User: What is the target, and where does the binder sit?

Expert: The target is a TetR family transcriptional regulator from Actinomycetota. The site is a largely helical surface with a nonpolar center and charged edges. All structures and outcomes here are computed predictions, not measurements.

User: Here is the target: MLSVVPSTIRPRSTTPSPRRSGPTSRRVGLQPTDVVDAALAIVSADGADALSMRRLAADLGVTTTTIYWHVGNREQLVVAVVERMAERLGRAAVTGREPQQRVHSAAVNIWRSASRHRNVTALASSIGATTLLELPLEVALLAELEQAGVRGAAARDALATVLACVAGFLVTAWRPPEERPDGLRPSQIWATVDDPRIPRATVRAVSGSVDLDRLAERALLAVVVEHLGATAERKGGGR

And the starting 77-residue minibinder, our first incumbent: SEKAREFDEALALFREFLAALLKSGSLDSPEVRKAFADFAKALYSFKKKYPPDSDYYSEMIPYLDYFNRQLERFFEN

Predicted structure:
């Protein structure tokens, strides 16, 4: 149970300051964040297995000893990479003037994080830190829900529904055709439909590809509208 | 294959959970709680039987596991 309570990676919050004074003073211009950012780039592009102390040193033009001075061992580096990505995700702007627009913007940020950073998500999962990775965006969504008057159990339900919706889009949208037992795509089946209740243009549209980002963002809007509307109807929860 | 079928069964349970949650609107619903438990059990069984490798399933499991862990806190006894 590496849940929030033990946070047995807890030494992560005690990132040693001494490293900065040692290696940094002998390597003008190389910052601890430069090392972690280079590692994040490797993971993002090539996956966790591509990250090694030797590759990182080679990419930065330094020795592996220098890398160890900045970040410690590989396990400590991995924690730092996840924390760095969480920090970047936490900078995502929430936009919109109206509460509904802002809540939707915060929910869309969760979708974009999950859909764009699969390699870092896999890395975080490998060390039991996926909650850490997304926590800043979940907190931002809860803050916007609070501003919209959605709190307590209602905010919990809204957050859970957003997370479930995001997961549903990610899992169902990414199945490659070669992994399907029958080898048929839904589009091939739809191409045979000839029903007079449905215009041919509609059948062609259904048979074609979809803009997954657009659909996910629209589905999340519907979730947001429903949960904000439900709270307004209660009258007692209108903060 | 058997792996593909078992993964699809876990996905079907996830879809049932999502449908129950959307219909009820509440994590307190016994139907939602049971559907989540069924999904979580199926995901755990799949992960235990099929360790990660370099296929489609290994790319998807971290997302399902992430969301499962985010949601499970709402269903702890």
């Amino acid at each position: 149970m590496l849940s929030v309570v033990p946070s047995t990676i807890r030494p992560r919050s005690t990132t040693p300051s001494p490293r900065r004074s040692g290696p940094t003073s002998r390597r003008v211009g190389l910052q601890p964040t430069d090392v972690v950012d280079a590692a994040l780039a490797i993971v993002s592009a090539d996956g966790a297995d591509a990250l090694s102390m030797r590759r990182l040193a080679a990419d930065l033009g330094v020795t592996t000893t220098t890398i160890y001075w900045h970040v410690g061992n590989r396990e400590q580096l991995v924690v730092a990479v996840v924390e760095r990505m969480a920090e970047r995700l936490g900078r995502a702007a929430v936009t919109g003037r109206e509460p509904q627009q802002r809540v939707h913007s915060a929910a869309v940020n969760i979708w974009r994080s999950a859909s764009r950073h699969r390699n870092v998500t896999a890395l975080a999962s490998s060390i039991g830190a996926t909650t850490l990775l997304e926590l800043p965006l979940e907190v931002a969504l809860l803050a916007e829900l609070e501003q919209a008057g959605v709190r307590g159990a209602a905010a919990r339900d809204a957050l859970a529904t957003v997370l479930a919706c995001v997961a549903g889009f990610l899992v169902t949208a990414w199945r490659p055709p070669e992994e399907r037992p029958d080898g048929l795509r839904p589009s091939q089946i739809w191409a045979t439909v000839d029903d007079p209740r449905i215009p041919r243009a509609t059948v062609r549209a259904v048979s074609g590809s979809v803009d997954l980002d657009r659909l996910a963002e629209r589905a999340l809007l519907a979730v947001v509208v429903e949960h904000l509307g439900a709270t307004a109807e209660r009258k007692g929860g209108g903060r | 294959s058997e792996k593909a079928r078992e993964f699809d069964e876990a996905l079907a349970l996830f879809r049932e959970f999502l449908a129950a949650l959307l219909k009820s609107g509440s994590l307190d619903s016994p139907e939602v709680r049971k559907a989540f438990a069924d999904f979580a059990k199926a995901l755990y069984s799949f992960k235990k039987k099929y360790p990660p490798d370099s296929d489609y399933y290994s790319e998807m499991i971290p997302y399902l596991d992430y969301f499962n862990r985010q949601l499970e806190r709402f269903f702890e006894n």

Hypothetically, would p.Leu18Ile make binding worse or better?

Expert: Worse, by prediction, so the incumbent stays. Binder Leu18, in helix 1, rests against target Ala164. The mutant has no reliable pose, so I can only infer that isoleucine, branching nearer the backbone, fits less well.

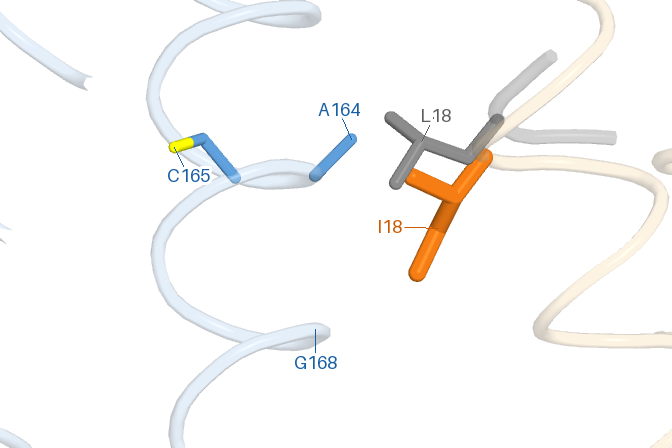
p.Leu18Ile beside target Ala164, Cys165 and Gly168, with the old side chain gray, the new one orange and target residues blue. Throughout, dashed lines are the polar contacts of just the one model drawn; a bond that most other predictions lack is treated as absent in the text.

User: Does p.Phe14Gly+p.Leu22Lys raise, lower or preserve binding?

Expert: It sharply lowers predicted binding and is dropped. In helix 1, Phe14 covers target Ala164, Ala167 and Gly168, while Leu22 grazes target Thr161. The mutant cannot be placed confidently. Glycine removes the ring and lysine adds charge; either could be responsible.

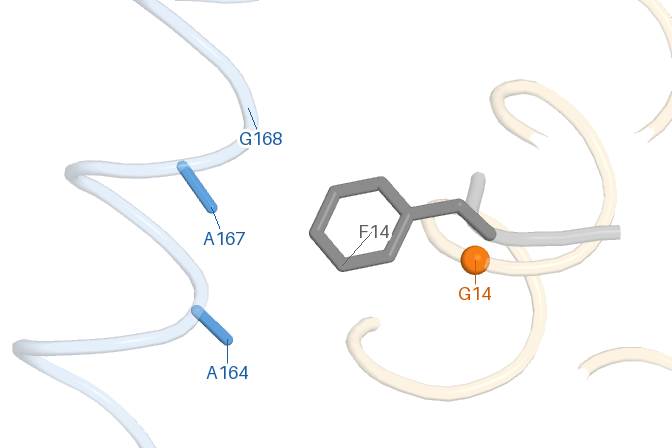
p.Phe14Gly, overlaid on the earlier design's pose, near target Ala164, Ala167 and Gly168.

User: Does p.Glu6Asp+p.Tyr66Phe give better affinity than the incumbent has?

Expert: Yes, better predicted affinity, and both mutations carry forward. Binder position 6 makes no lasting contact either way. In helix 3, Phe66 gives up tyrosine's hydrogen bond to target Glu138, keeps target Thr130 and Glu134, and adds Thr121. Binder Pro62 gains a backbone hydrogen bond to target Ser125. Neither mutation can be credited alone.

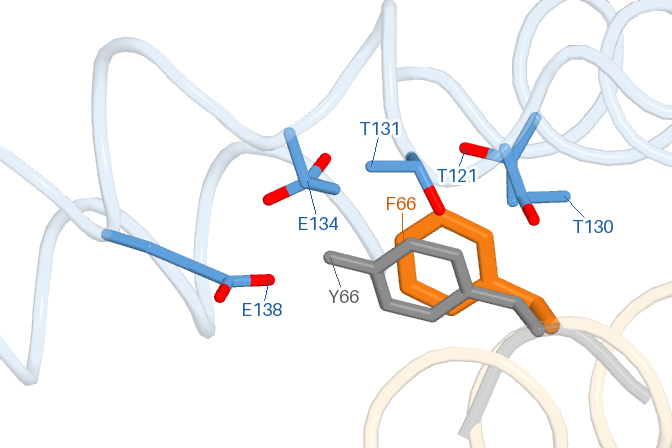
p.Tyr66Phe among target Thr121, Thr130, Glu134 and Glu138.

User: Is p.Tyr56Ala+p.Phe67Ile expected to enhance or reduce affinity?

Expert: Expected to do neither, so the incumbent stands. These smaller helix 3 residues reach less of the target: Ala56 keeps Pro176 but loses Arg175, and Ile67 keeps Leu163 and Ala167 but loses Val166 and Leu170. Binder Tyr63 picks up that leucine and binder Glu59 pairs with target Arg118, perhaps compensating.

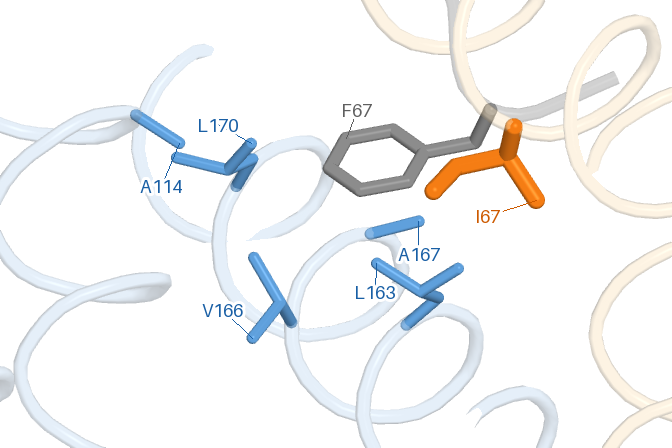
p.Phe67Ile near target Leu163, Val166, Ala167 and Leu170.

User: Would p.Pro62Thr make the binder worse or better?

Expert: Far better, by prediction, and it becomes the incumbent. Like proline, binder Thr62 touches target Ala122 and bonds through its backbone to target Ser125. The gains lie elsewhere: binder Tyr57 hydrogen-bonds to target Glu179, and binder Glu59 and Tyr63 make new polar contacts with target Arg118. Removing proline may let helix 3 settle more favorably.

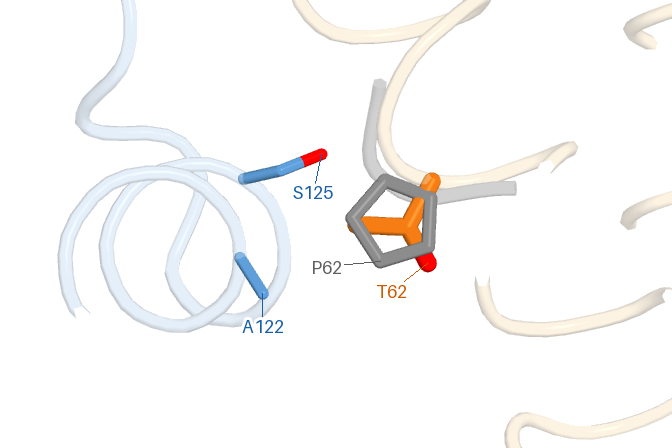
p.Pro62Thr beside target Ala122 and Ser125.

User: Will p.Asp28Glu raise, lower or preserve binding?

Expert: It preserves predicted binding and is not kept. Either acid in this binder loop forms a salt bridge with target Arg156, suggesting that the extra length matters little.

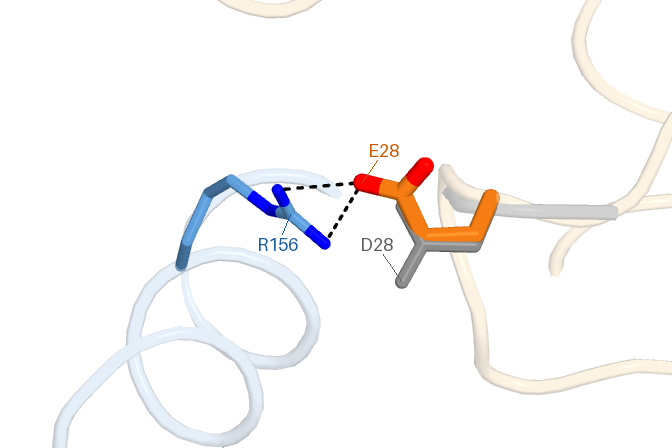
p.Asp28Glu beside target Arg156.

User: Does p.Arg69Gln+p.Leu71Phe+p.Phe74Leu improve on the incumbent's affinity?

Expert: No, much poorer predicted affinity, so all three go. In helix 3, Gln69 gains a hydrogen bond to target Thr130, Phe71 adds target Ala164 to Ala160 and Leu163, and Leu74 loses target Arg156. Binder Leu18 and Tyr57 also lose contacts. The ring at 71 might crowd the interface, but no mutation is isolated.

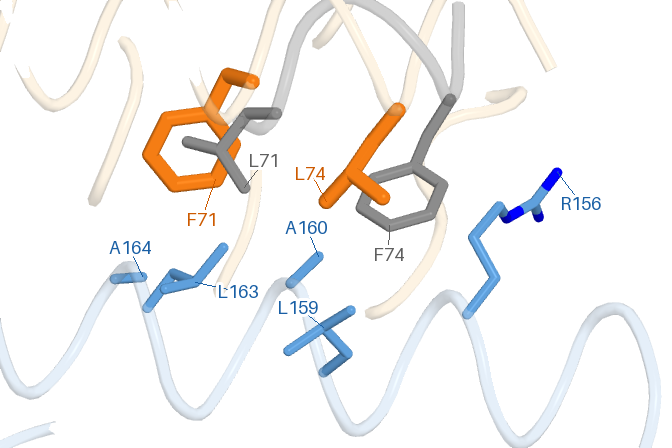
p.Leu71Phe+p.Phe74Leu near target Arg156, Leu159, Ala160, Leu163 and Ala164.

User: Should I expect p.Leu22Phe to enhance or reduce affinity?

Expert: Expect a large reduction; the incumbent stays. Binder Leu22 only brushes target Thr161, Cys165 and Val223. Phenylalanine presses against the first two, while binder Phe14 loses target Ala164 and binder Leu18 loses target Cys165. The bulkier ring may push helix 1 out of position.

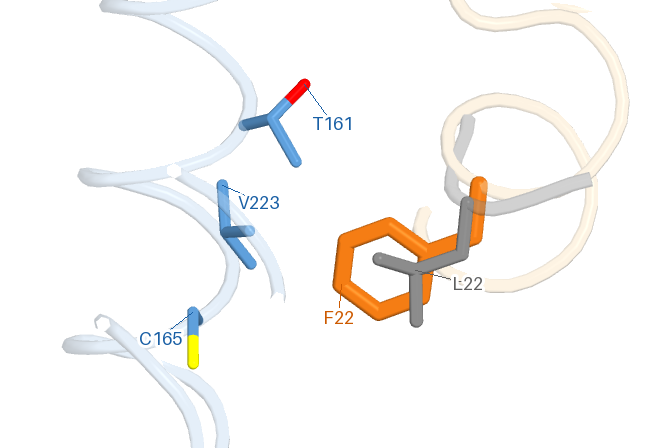
p.Leu22Phe near target Thr161, Cys165 and Val223.

User: Hypothetically, is binding worse or better with p.Leu27Thr+p.Tyr63Ile+p.Phe74Leu?

Expert: Better, as modelled, and all three carry forward. In the loop, Thr27 keeps leucine's backbone bond to target Asp157 and adds side-chain hydrogen bonds to it and target Arg156. Ile63 trades tyrosine's contacts with target Arg118, Thr121 and Trp174 for nonpolar Leu170 and Val171, a natural match for its hydrocarbon side chain. Leu74 retains target Arg156, Leu159 and Ala160. Their individual contributions are unresolved.

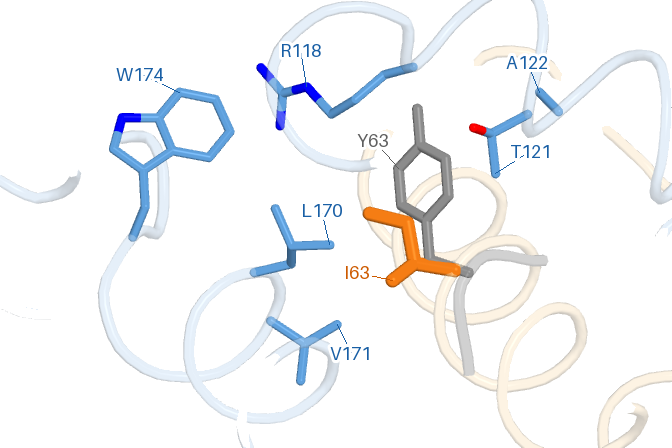
p.Tyr63Ile among target Arg118, Thr121, Leu170, Val171 and Trp174.

User: Tell me whether p.Arg73Leu raises, lowers or preserves binding.

Expert: It preserves predicted binding, leaving the incumbent in place. Binder Arg73, in helix 3, hydrogen-bonds to target Thr131, which leucine hardly reaches. That bond apparently contributes little.

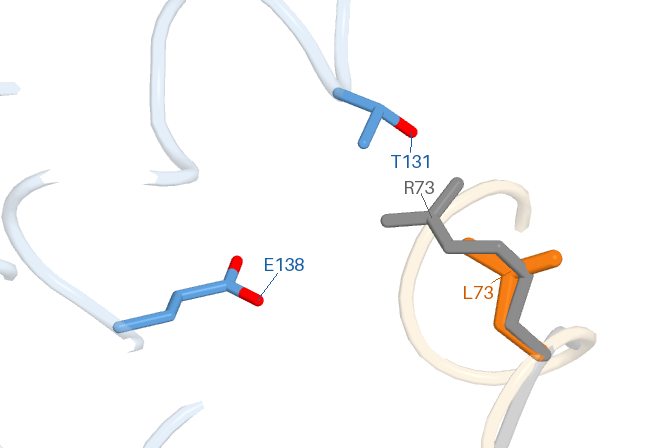
p.Arg73Leu near target Thr131 and Glu138.

User: Does p.Thr27Val+p.Tyr56Glu bind more tightly than the incumbent?

Expert: No, predicted affinity is about equal, and neither is kept. Lacking a hydroxyl, binder Val27 loses the side-chain bonds to target Arg156 and Asp157, though the backbone bond survives. Binder Glu56 keeps target Pro176 but loses Arg175, which binder Met60 now touches. Neither original side chain seems essential.

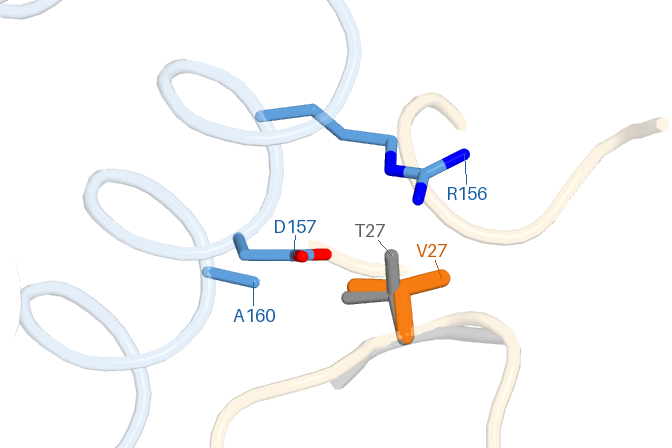
p.Thr27Val near target Arg156, Asp157 and Ala160.

User: Is p.Phe66Tyr expected to be affinity-enhancing or affinity-reducing?

Expert: Expected to be neither, so Phe66 stays. Both rings lie against target Thr121, Thr130, Leu133 and Glu134. Tyrosine adds a hydrogen bond to that glutamate, perhaps merely replacing bonds to water.

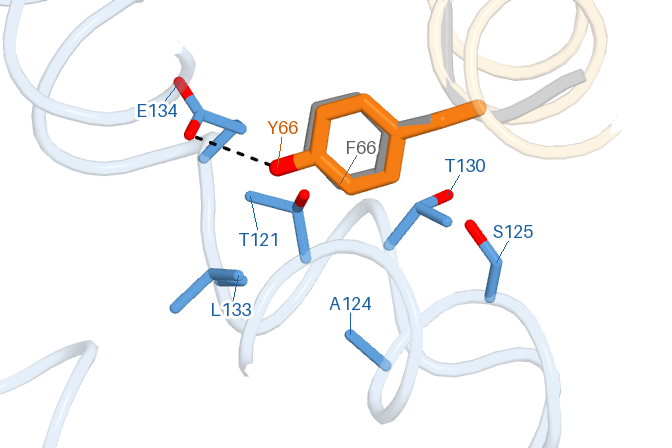
p.Phe66Tyr among target Thr121, Thr130, Leu133 and Glu134.

User: Would p.Gln70Leu leave binding worse or better?

Expert: Better, in the prediction, making it the incumbent. Binder Gln70, in helix 3, hydrogen-bonds to target Thr130. Leucine forfeits that bonding but still touches the threonine and reaches target Glu134 and Leu163. Burying nonpolar surface probably pays more here.

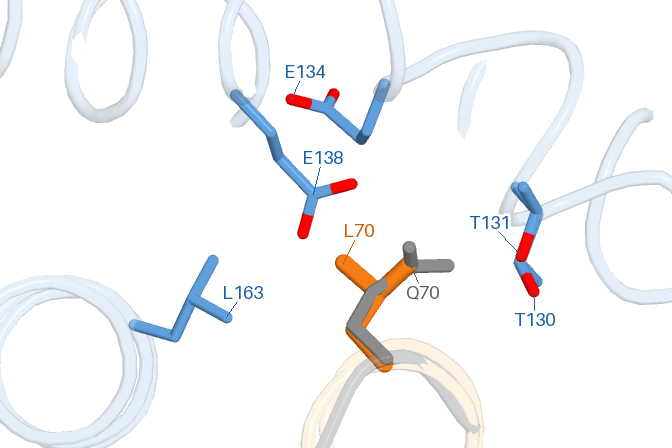
p.Gln70Leu near target Thr130, Glu134 and Leu163.

User: Does p.Leu18Ile+p.Leu21Ile+p.Tyr57Phe raise, lower or preserve binding?

Expert: It greatly lowers predicted binding and is discarded, with no dependable pose. In the incumbent, Leu18 meets target Ala164, Leu21 meets target Ala160 and Thr161, and Tyr57 hydrogen-bonds to target Glu179, which phenylalanine cannot do. p.Leu18Ile was already unfavorable alone, but the others may contribute.

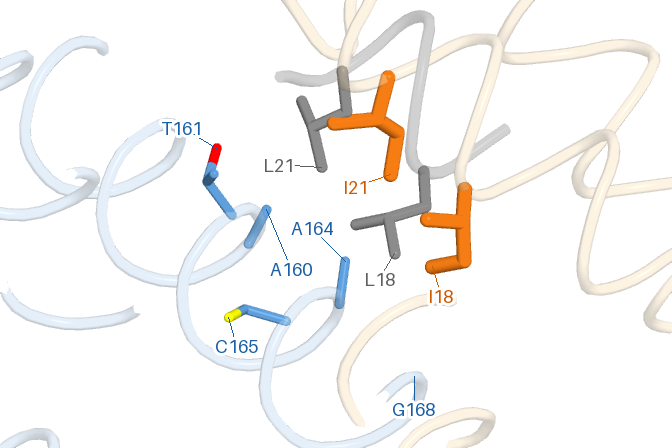
p.Leu18Ile+p.Leu21Ile near target Ala160, Thr161, Ala164, Cys165 and Gly168.

User: Does p.Phe67Val give better affinity than the incumbent?

Expert: No, far poorer predicted affinity, and it is dropped. Binder Phe67 spans target Ala114, Leu163, Val166, Ala167 and Leu170; the mutant's placement is uncertain. Valine is probably too small for this hydrophobic patch, although isoleucine was tolerated in an earlier double mutant.

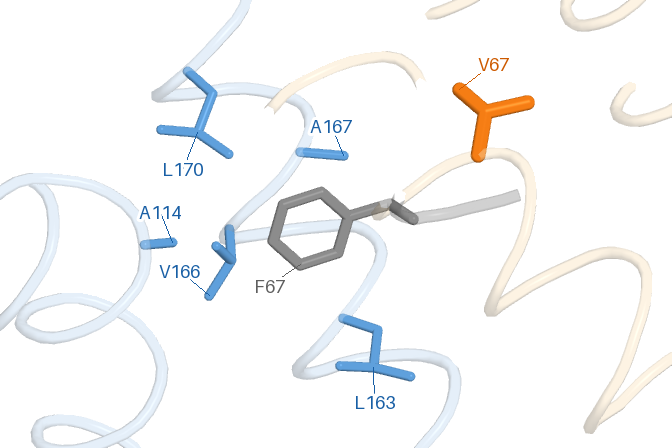
p.Phe67Val near target Ala114, Leu163, Val166, Ala167 and Leu170.

User: Which design is best overall, and what does this target want?

Expert: The best carries p.Glu6Asp+p.Leu27Thr+p.Pro62Thr+p.Tyr63Ile+p.Tyr66Phe+p.Gln70Leu+p.Phe74Leu. It is predicted to bind far better than the start, with a confidently modelled interface.

Its sequence is: SEKARDFDEALALFREFLAALLKSGSTDSPEVRKAFADFAKALYSFKKKYPPDSDYYSEMITILDFFNRLLERLFEN

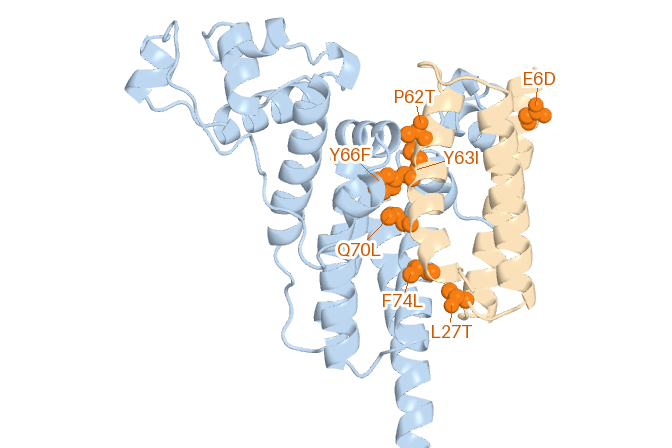
The final complex, with the target pale blue, the binder pale orange and side chains that differ from the start as orange spheres.

The predictions favor a well-fitted hydrophobic core. In binder helix 1, Phe14, Leu18 and Leu21 cover the target's small residues from Ala160 to Gly168. In helix 3, they favor threonine over proline at 62, either aromatic ring at 66, a large nonpolar residue at 67 and leucine at 70, with Ile63, Leu71 and Leu74 extending the nonpolar face.

At the rim, binder Asp8, Asp28 and Glu59 pair with target Arg175, Arg156 and Arg118, and binder Tyr57 bonds to target Glu179. Binder positions 27, 56 and 73 appear forgiving, and either acid serves at 28.

The predictions disfavor isoleucine at binder position 18, phenylalanine at 22 and valine at 67. Glycine at 14 and phenylalanine at 71 are suspect too, though they appear only alongside other mutations.